A nanobody against a Bacillota acid sugar phosphatase

The surface that this nanobody covers on an acid sugar phosphatase from Bacillota is made largely of loops, bordered by helices and a short piece of strand. It mixes charged side chains with nonpolar patches and exposed backbone. All structures and effects described here are predictions from modelling, and none has been checked by experiment.

Target sequence, which may be one domain of the enzyme: MTKETLLKETDAFLFDLDGTVYLDETPIGDVKGTLARLRAMHKRIVFLTNNSSKTEAEYRQKLTRIGLWGEGDLVYTSAMATAEHVAARFPHKRVYLLATDAVKEEFSRTVPLVEEAPDVVILAYDTTLTFAKMKRFNEFLAGGAVFLATHPDAVCPTAGVSMPDVGAFLELFYTSSGRRPDLIVGKPGTAMGEGLERRLGIPRTRMCMTGDRMHTDIRFGNNCGMHTVLVLSGETTEETMKNFPDRPDLVLPDVNALV

Starting nanobody sequence: EVQLLESGGGLVQPGGSLRLSCAASGRSISFFLMAWFRQAPGKERELVSEINRYGVPFYADSVKGRFTISRDNSKNTLYLQMNSLKPEDTAVYYCNAFSQEDYIYKEYWGQGTLVTVSS

Predicted structure:
């Protein structure tokens, strides 16, 4: 597929964050200019992340601070997608969320939360996790609540040592409870893509997922029937991409090669 | 892909009982979260009962103690035993199945079966 054809067939561009639009606090090349050119073409810009440790407002503040945020853009986190899915599929159920206080507050604006006797339990990336929280969650799993997770990522990369992510927490709770989630919402899961379609009013076939990871970003786009762009500015190299069955529509050195 | 076909609805007097069945075809329901929803005229569709793939049930407060959900994976069938029926239980009852396989979310609905509780 040519770059020109992809641009013609795309109304909304979905961008993963670290490795795609920035590294830590530093935009990748002239990504500010790239996003401005896409907006001038009347393309919707969505900043998409599996990371459920922070709120939409926190990500928007960061994007504004580093100069990437534009009027009409959207931040969409796996926690936001999970809240919307729960509101639609599990109305009136008692919902418990294992998350930071800030994410719980954001989530509660869509889905009221309880601290006892839940019918649904949700595992998010709680960077304030304690044994007391693990004990409560495990007890709820044993009680038979519906089990959701915001995303499957096993590790959260850092500049130094990678940190355990929700995928690691899933193995912890599988060991103690024997339970796996009934649904994992975030990438590469199609439930997150359904949420985006409802949010934007744009068919998934007119969306483009741009990211640096094959098994998360490219697999997500392929699972959802989106266009896909792999960028080599992050985790994946041309050599390592061959280890995966998924195939991107385009491979670019970085996001700035789009326009 | 899964097809769901409900049966067992009908007219019953208050205090009576009915047993609903939902026969699934096309694929085993052993991986699915299975549920009964109902929709009374002029009302929103509401969850009645649900049973996860491990056999653990959930009941809405309005039916707890009166209704029993069960599944028989060998017959690929979901059941709802409804006892002590009340006029407010009058609705079309829908079978629902949902799962995720290889991150692909799948949800299926039956066409419904009518239950009328008339005094």

Residues are numbered sequentially along each chain, without an antibody numbering scheme. Every substitution is in the binder, and each mutant is compared with the parent sequence, meaning the best design up to that point. Substitutions come in pairs, so an outcome belongs to the pair.

1. Glu50 to Trp in CDR2, with Tyr105 to Phe in CDR3, ranks far worse. In the parent, Glu50 forms salt bridges with target Arg89 and Lys93, while Tyr105 lies against target His85 and Leu183 and hydrogen-bonds through its backbone to Thr190. The mutant has no reliably modelled position on the target. Phe removes only a hydroxyl, whereas Trp replaces a charge partner with a bulky neutral ring, so position 50 is the likelier cause.

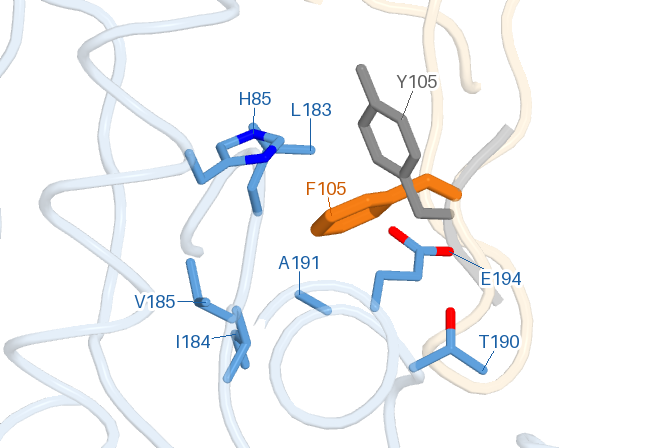
Tyr105 to Phe near target His85, Leu183 and Thr190, with the old side chain in gray, the new one in orange and target residues in blue. In every panel, a dashed line is a polar contact in that particular model; only those that persist from model to model count as bonds in the text.

2. Phe98 to His and Tyr105 to Gly, both in CDR3, are computed to be strongly unfavorable. The two parent rings share target Leu183, with Phe98 also meeting target Phe90 and Tyr105 meeting His85. His is more polar than Phe, and Gly has no side chain at all. Losing nonpolar cover at both positions may explain why the model cannot settle on a binding mode.

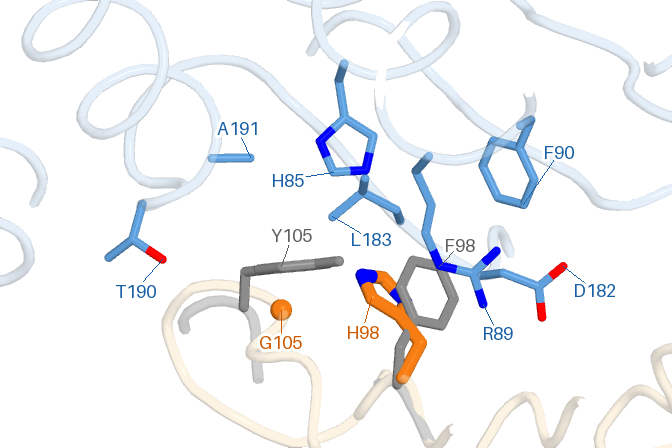
Tyr105 to Gly and Phe98 to His, laid onto the parent's pose, near target His85, Phe90 and Leu183.

3. With Phe98 to Thr and Ile104 to Glu, the design underperforms badly in silico, and its placement becomes uncertain. Thr is probably too short to span target Phe90 and Leu183 as Phe does. Glu puts a charge where the nonpolar Ile104 of CDR3 rests against target Asn223, and shielding a charge from water is costly unless it gains a partner.

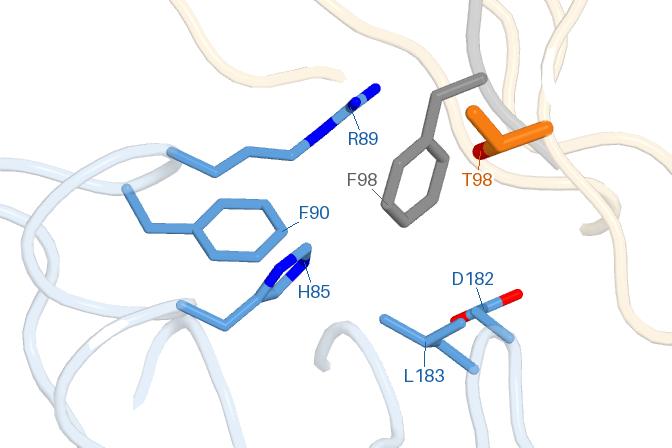
Phe98 to Thr, with target Arg89, Phe90 and Leu183.

4. Arg53 to Gly in CDR2 and Glu107 to Trp in CDR3 make the modelled interaction much weaker. In the parent, Arg53 donates a hydrogen bond to the backbone of target Pro181, and Glu107 forms a salt bridge with target Arg89. Neither replacement side chain can reproduce the interaction it displaces, and no dependable complex emerges.

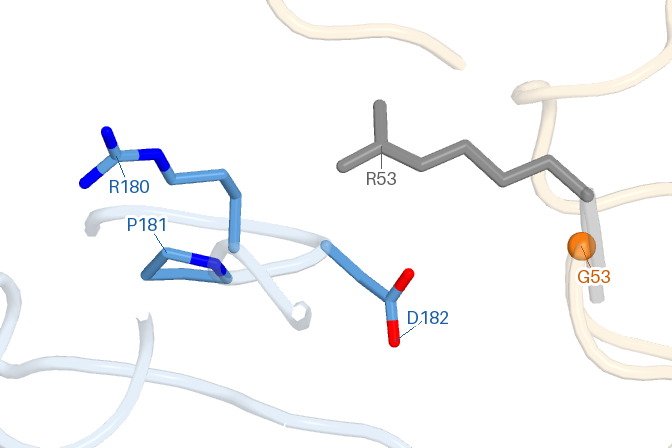
Arg53 to Gly beside target Arg180, Pro181 and Asp182.

5. The mutant carrying Asp102 to Phe and Ile104 to Val, both in CDR3, ranks far below the parent. Asp102 only grazes target Arg219 and Asn223, and Val is just one carbon smaller than the Ile that touches Asn223. These modest contacts do not readily explain why the mutant lacks a trustworthy pose. Phe may suit this polar edge poorly, or the shape of the loop may change.

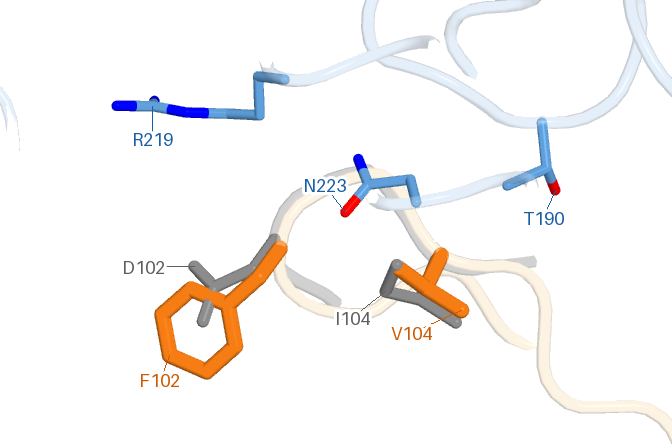
Ile104 to Val and Asp102 to Phe, near target Thr190, Arg219 and Asn223.

6. Gln100 to Ile in CDR3, together with Tyr105 to His, is computed to be highly unfavorable. Gln100 lies along target Leu183 and Ile184 and hydrogen-bonds to the Ile184 backbone. Ile offers nonpolar surface but no side-chain group for that bond, and His gives target His85 and Leu183 a smaller, more polar ring than Tyr. Either loss could contribute to the poorly defined complex.

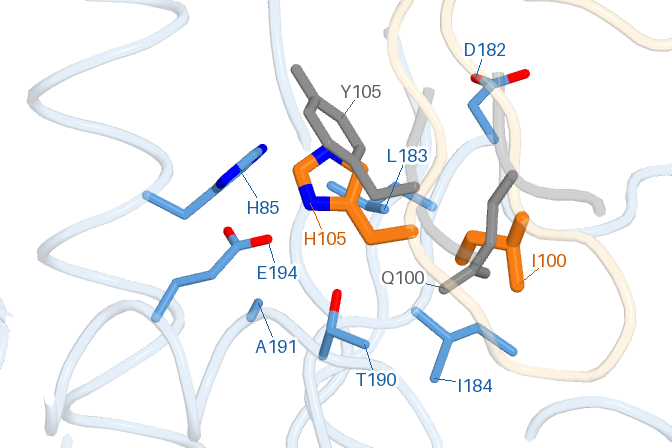
Tyr105 to His and Gln100 to Ile, with target His85, Leu183 and Ile184.

7. For Ala35 to Gln, at the CDR1 boundary, and Tyr105 to Ser, the modelled interaction gets far weaker. Gln35 does form a hydrogen bond to target Arg89, which Ala scarcely reaches. Ser105, however, keeps only a faint contact with target Leu183, losing His85 and the bond to Thr190. Binder Glu50 also loses its salt bridge to Arg89, Leu33 leaves target Val146, and Phe98 leaves target Phe90. One new hydrogen bond appears to be poor compensation for so wide a disturbance.

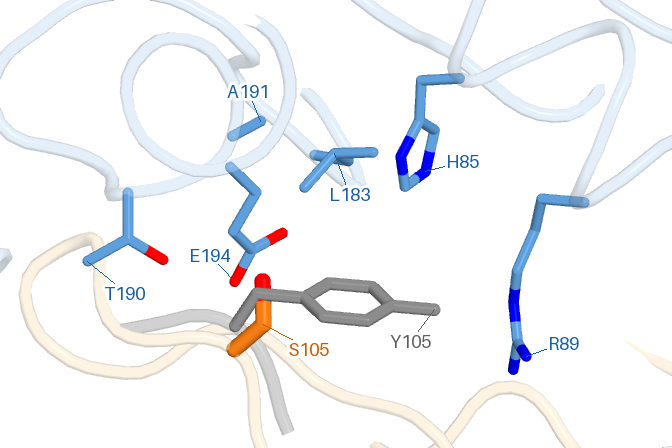
Tyr105 to Ser, with target His85, Arg89, Leu183 and Thr190.

8. Asp102 to His and Tyr103 to Val rank much worse, and the model no longer places the binder with confidence. Asp102 is peripheral in the parent, but its CDR3 neighbor Tyr103 nestles among target Pro152, Ile184, Pro188, Gly189 and Arg219, and its backbone bonds to that of Thr190. Val is unlikely to fill this space, which makes the missing ring the more plausible cause.

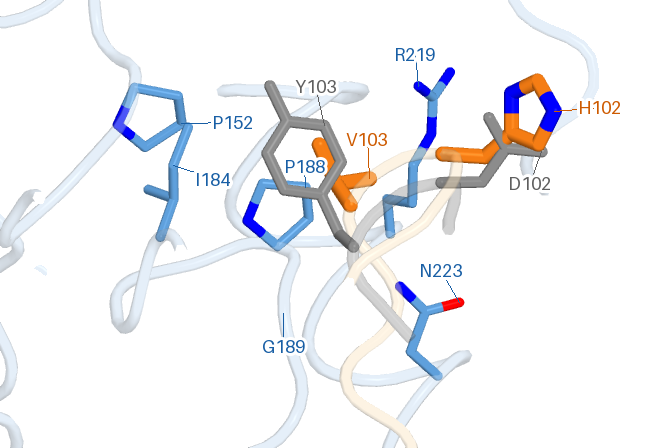
Tyr103 to Val and Asp102 to His, among target Pro152, Ile184, Pro188 and Arg219.

9. Combining Arg53 to Tyr with Asn96 to Asp, at the base of CDR3, gives a mutant that heavily underperforms in silico. The parent's Arg53 bonds to the backbone of target Pro181, and Asn96 bonds to target Arg89. Asp might seem a good match for Arg89, but binder Glu50 and Glu107 already gather there, and more negative charge could repel them. Tyr also lacks the positive, flexible tip of Arg. With no credible pose, both explanations remain tentative.

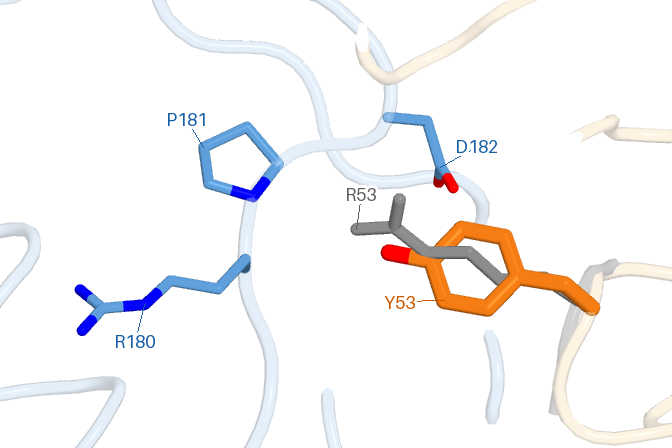
Arg53 to Tyr, laid onto the parent's pose, beside target Arg180, Pro181 and Asp182.

10. Leu33 to Ile in CDR1, with Phe58 to Trp in CDR2, outperforms the parent in silico. Ile33 keeps the contact with target Val146 and adds one with Asp182. Trp58 stays against target Lys93 and Asp119 and now hydrogen-bonds to Asp119, as its indole NH can and a Phe ring cannot. Binder Phe98 loses touch with target Leu183, but the gains seem to outweigh this. Both substitutions are carried forward in the new parent sequence.

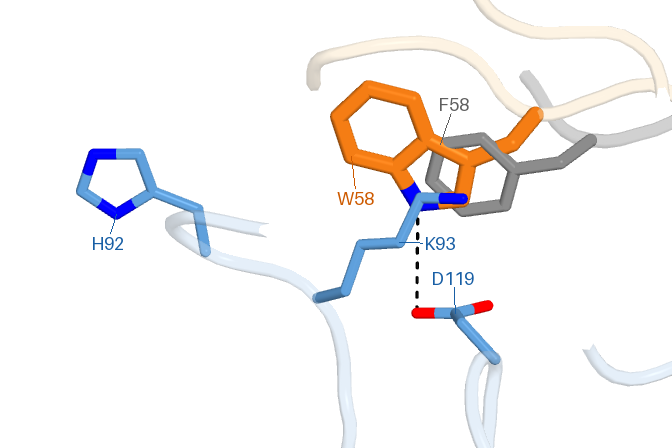
Phe58 to Trp, with target His92, Lys93 and Asp119.

11. Arg53 to Glu and Tyr105 to Val rank far worse than this new parent. Here Arg53 forms a salt bridge with target Asp182, so Glu would set like charges facing each other. Tyr105, which now touches target Ala191 as well as His85 and Leu183, gives way to a much shorter side chain. Repulsion and lost packing could both account for the absence of a well-defined pose.

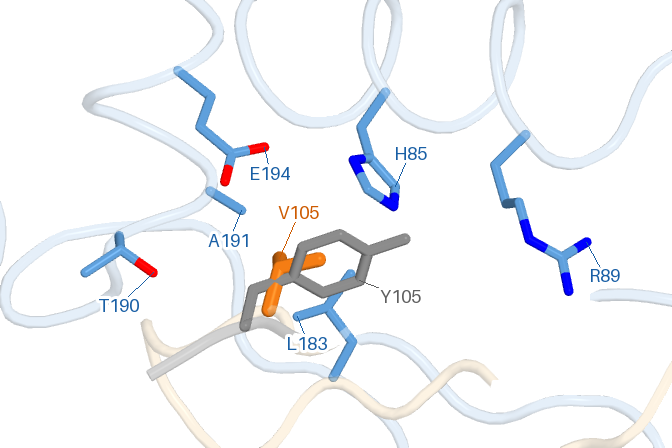
Tyr105 to Val, laid onto the parent's pose, near target His85, Leu183 and Ala191.

12. Asp102 to Asn plus Tyr105 to Trp is computed to be very unfavorable. In this parent Asp102 forms a salt bridge with target Arg219, whereas neutral Asn makes no lasting contact. Trp105 still meets target His85 and Leu183 but loses Ala191 and the backbone bond to Thr190. Binder Tyr103 also loses Gly189 and its own backbone bond to Thr190, and framework Phe37 leaves target Arg89. New contacts of binder Val56 with Gly144 and Phe98 with Leu183 do not compensate. The larger ring, the lost charge or both may shift CDR3 out of position.

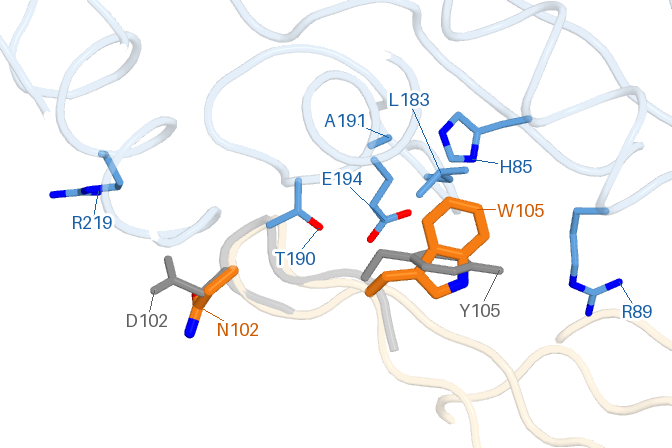
Tyr105 to Trp and Asp102 to Asn, with target His85, Leu183, Thr190 and Arg219.

13. Val56 to Tyr in CDR2, with Ile104 to Thr, makes the modelled interaction much weaker. Tyr56 settles against target Gly143 and Gly144, which Val only brushes, but the smaller, polar Thr104 gives up Asn223 and finds no stable partner. Binder Phe98 regains target Leu183 while losing Phe90, Phe37 leaves Arg89, and Tyr103 leaves Gly189. Closer contact at one edge seems to come with a poorer fit elsewhere.

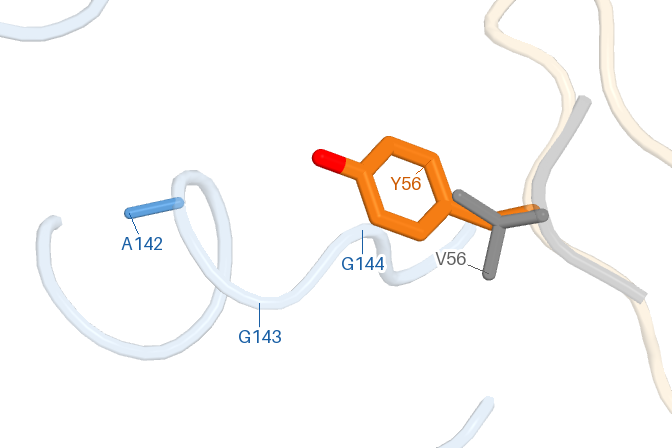
Val56 to Tyr beside target Ala142, Gly143 and Gly144.

14. Tyr54 to Gln in CDR2 and Phe98 to Met rank better than the parent. Gln54 retains the contact with target Arg179 and adds Gly144. Met98 keeps target Phe90, though it no longer touches Arg89. Elsewhere in CDR2, Asn52 gains target Val146, Val56 gains Gly144 and Trp58 gains His92. The flexible replacements may let this loop sit closer, and Met, unlike the His and Thr tried earlier, keeps position 98 both long and nonpolar. Both substitutions are kept.

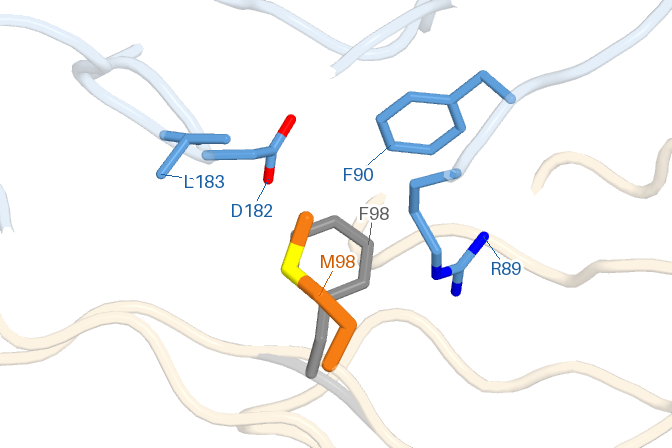
Phe98 to Met, with target Arg89, Phe90 and Leu183.

The best design overall carries Leu33 to Ile, Tyr54 to Gln, Phe58 to Trp and Phe98 to Met. It ranks far better than the starting nanobody, and its interface is predicted with confidence.

Final nanobody sequence: EVQLLESGGGLVQPGGSLRLSCAASGRSISFFIMAWFRQAPGKERELVSEINRQGVPWYADSVKGRFTISRDNSKNTLYLQMNSLKPEDTAVYYCNAMSQEDYIYKEYWGQGTLVTVSS

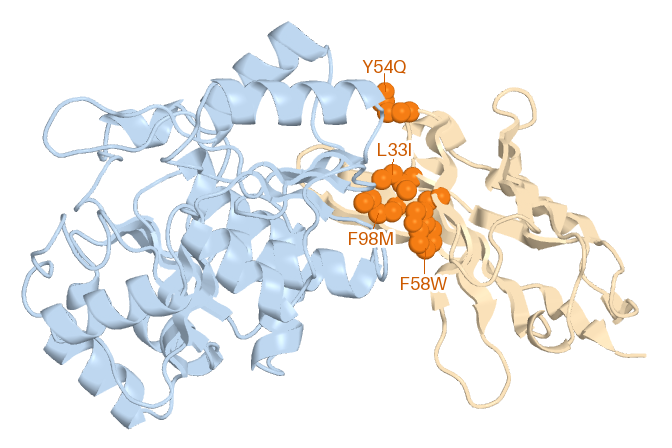
The whole final complex, with the target in pale blue, the binder in pale orange and the side chains that differ from the start as orange spheres.

Against this target, the predictions favor complementary charge and a closely fitted CDR3. Binder Glu50, Glu107 and neutral Asn96 engage target Arg89, with Glu50 also reaching Lys93, while Arg53 pairs with Asp182. Gln100 bonds to the backbone of target Ile184. Tyr103 supplies a ring beside target Pro152 and Pro188, Tyr105 supplies one over His85 and Leu183, and both bond to Thr190 through their backbones. Nonpolar Ile104 covers target Asn223.

The predicted gains come with nonpolar Ile33 at target Val146, flexible Gln54 near Gly144 and Arg179, a hydrogen-bonding aromatic at position 58 facing Asp119, and a long nonpolar side chain at position 98 against Phe90. The models argue against removing or reversing the paired charges, shrinking Tyr103, or making position 98 small or polar. Every mutant that replaces Arg53, Asp102, Ile104 or Tyr105 also ranks far worse, although no such substitution is isolated. A new local contact is of little predicted value when the surrounding ones are lost.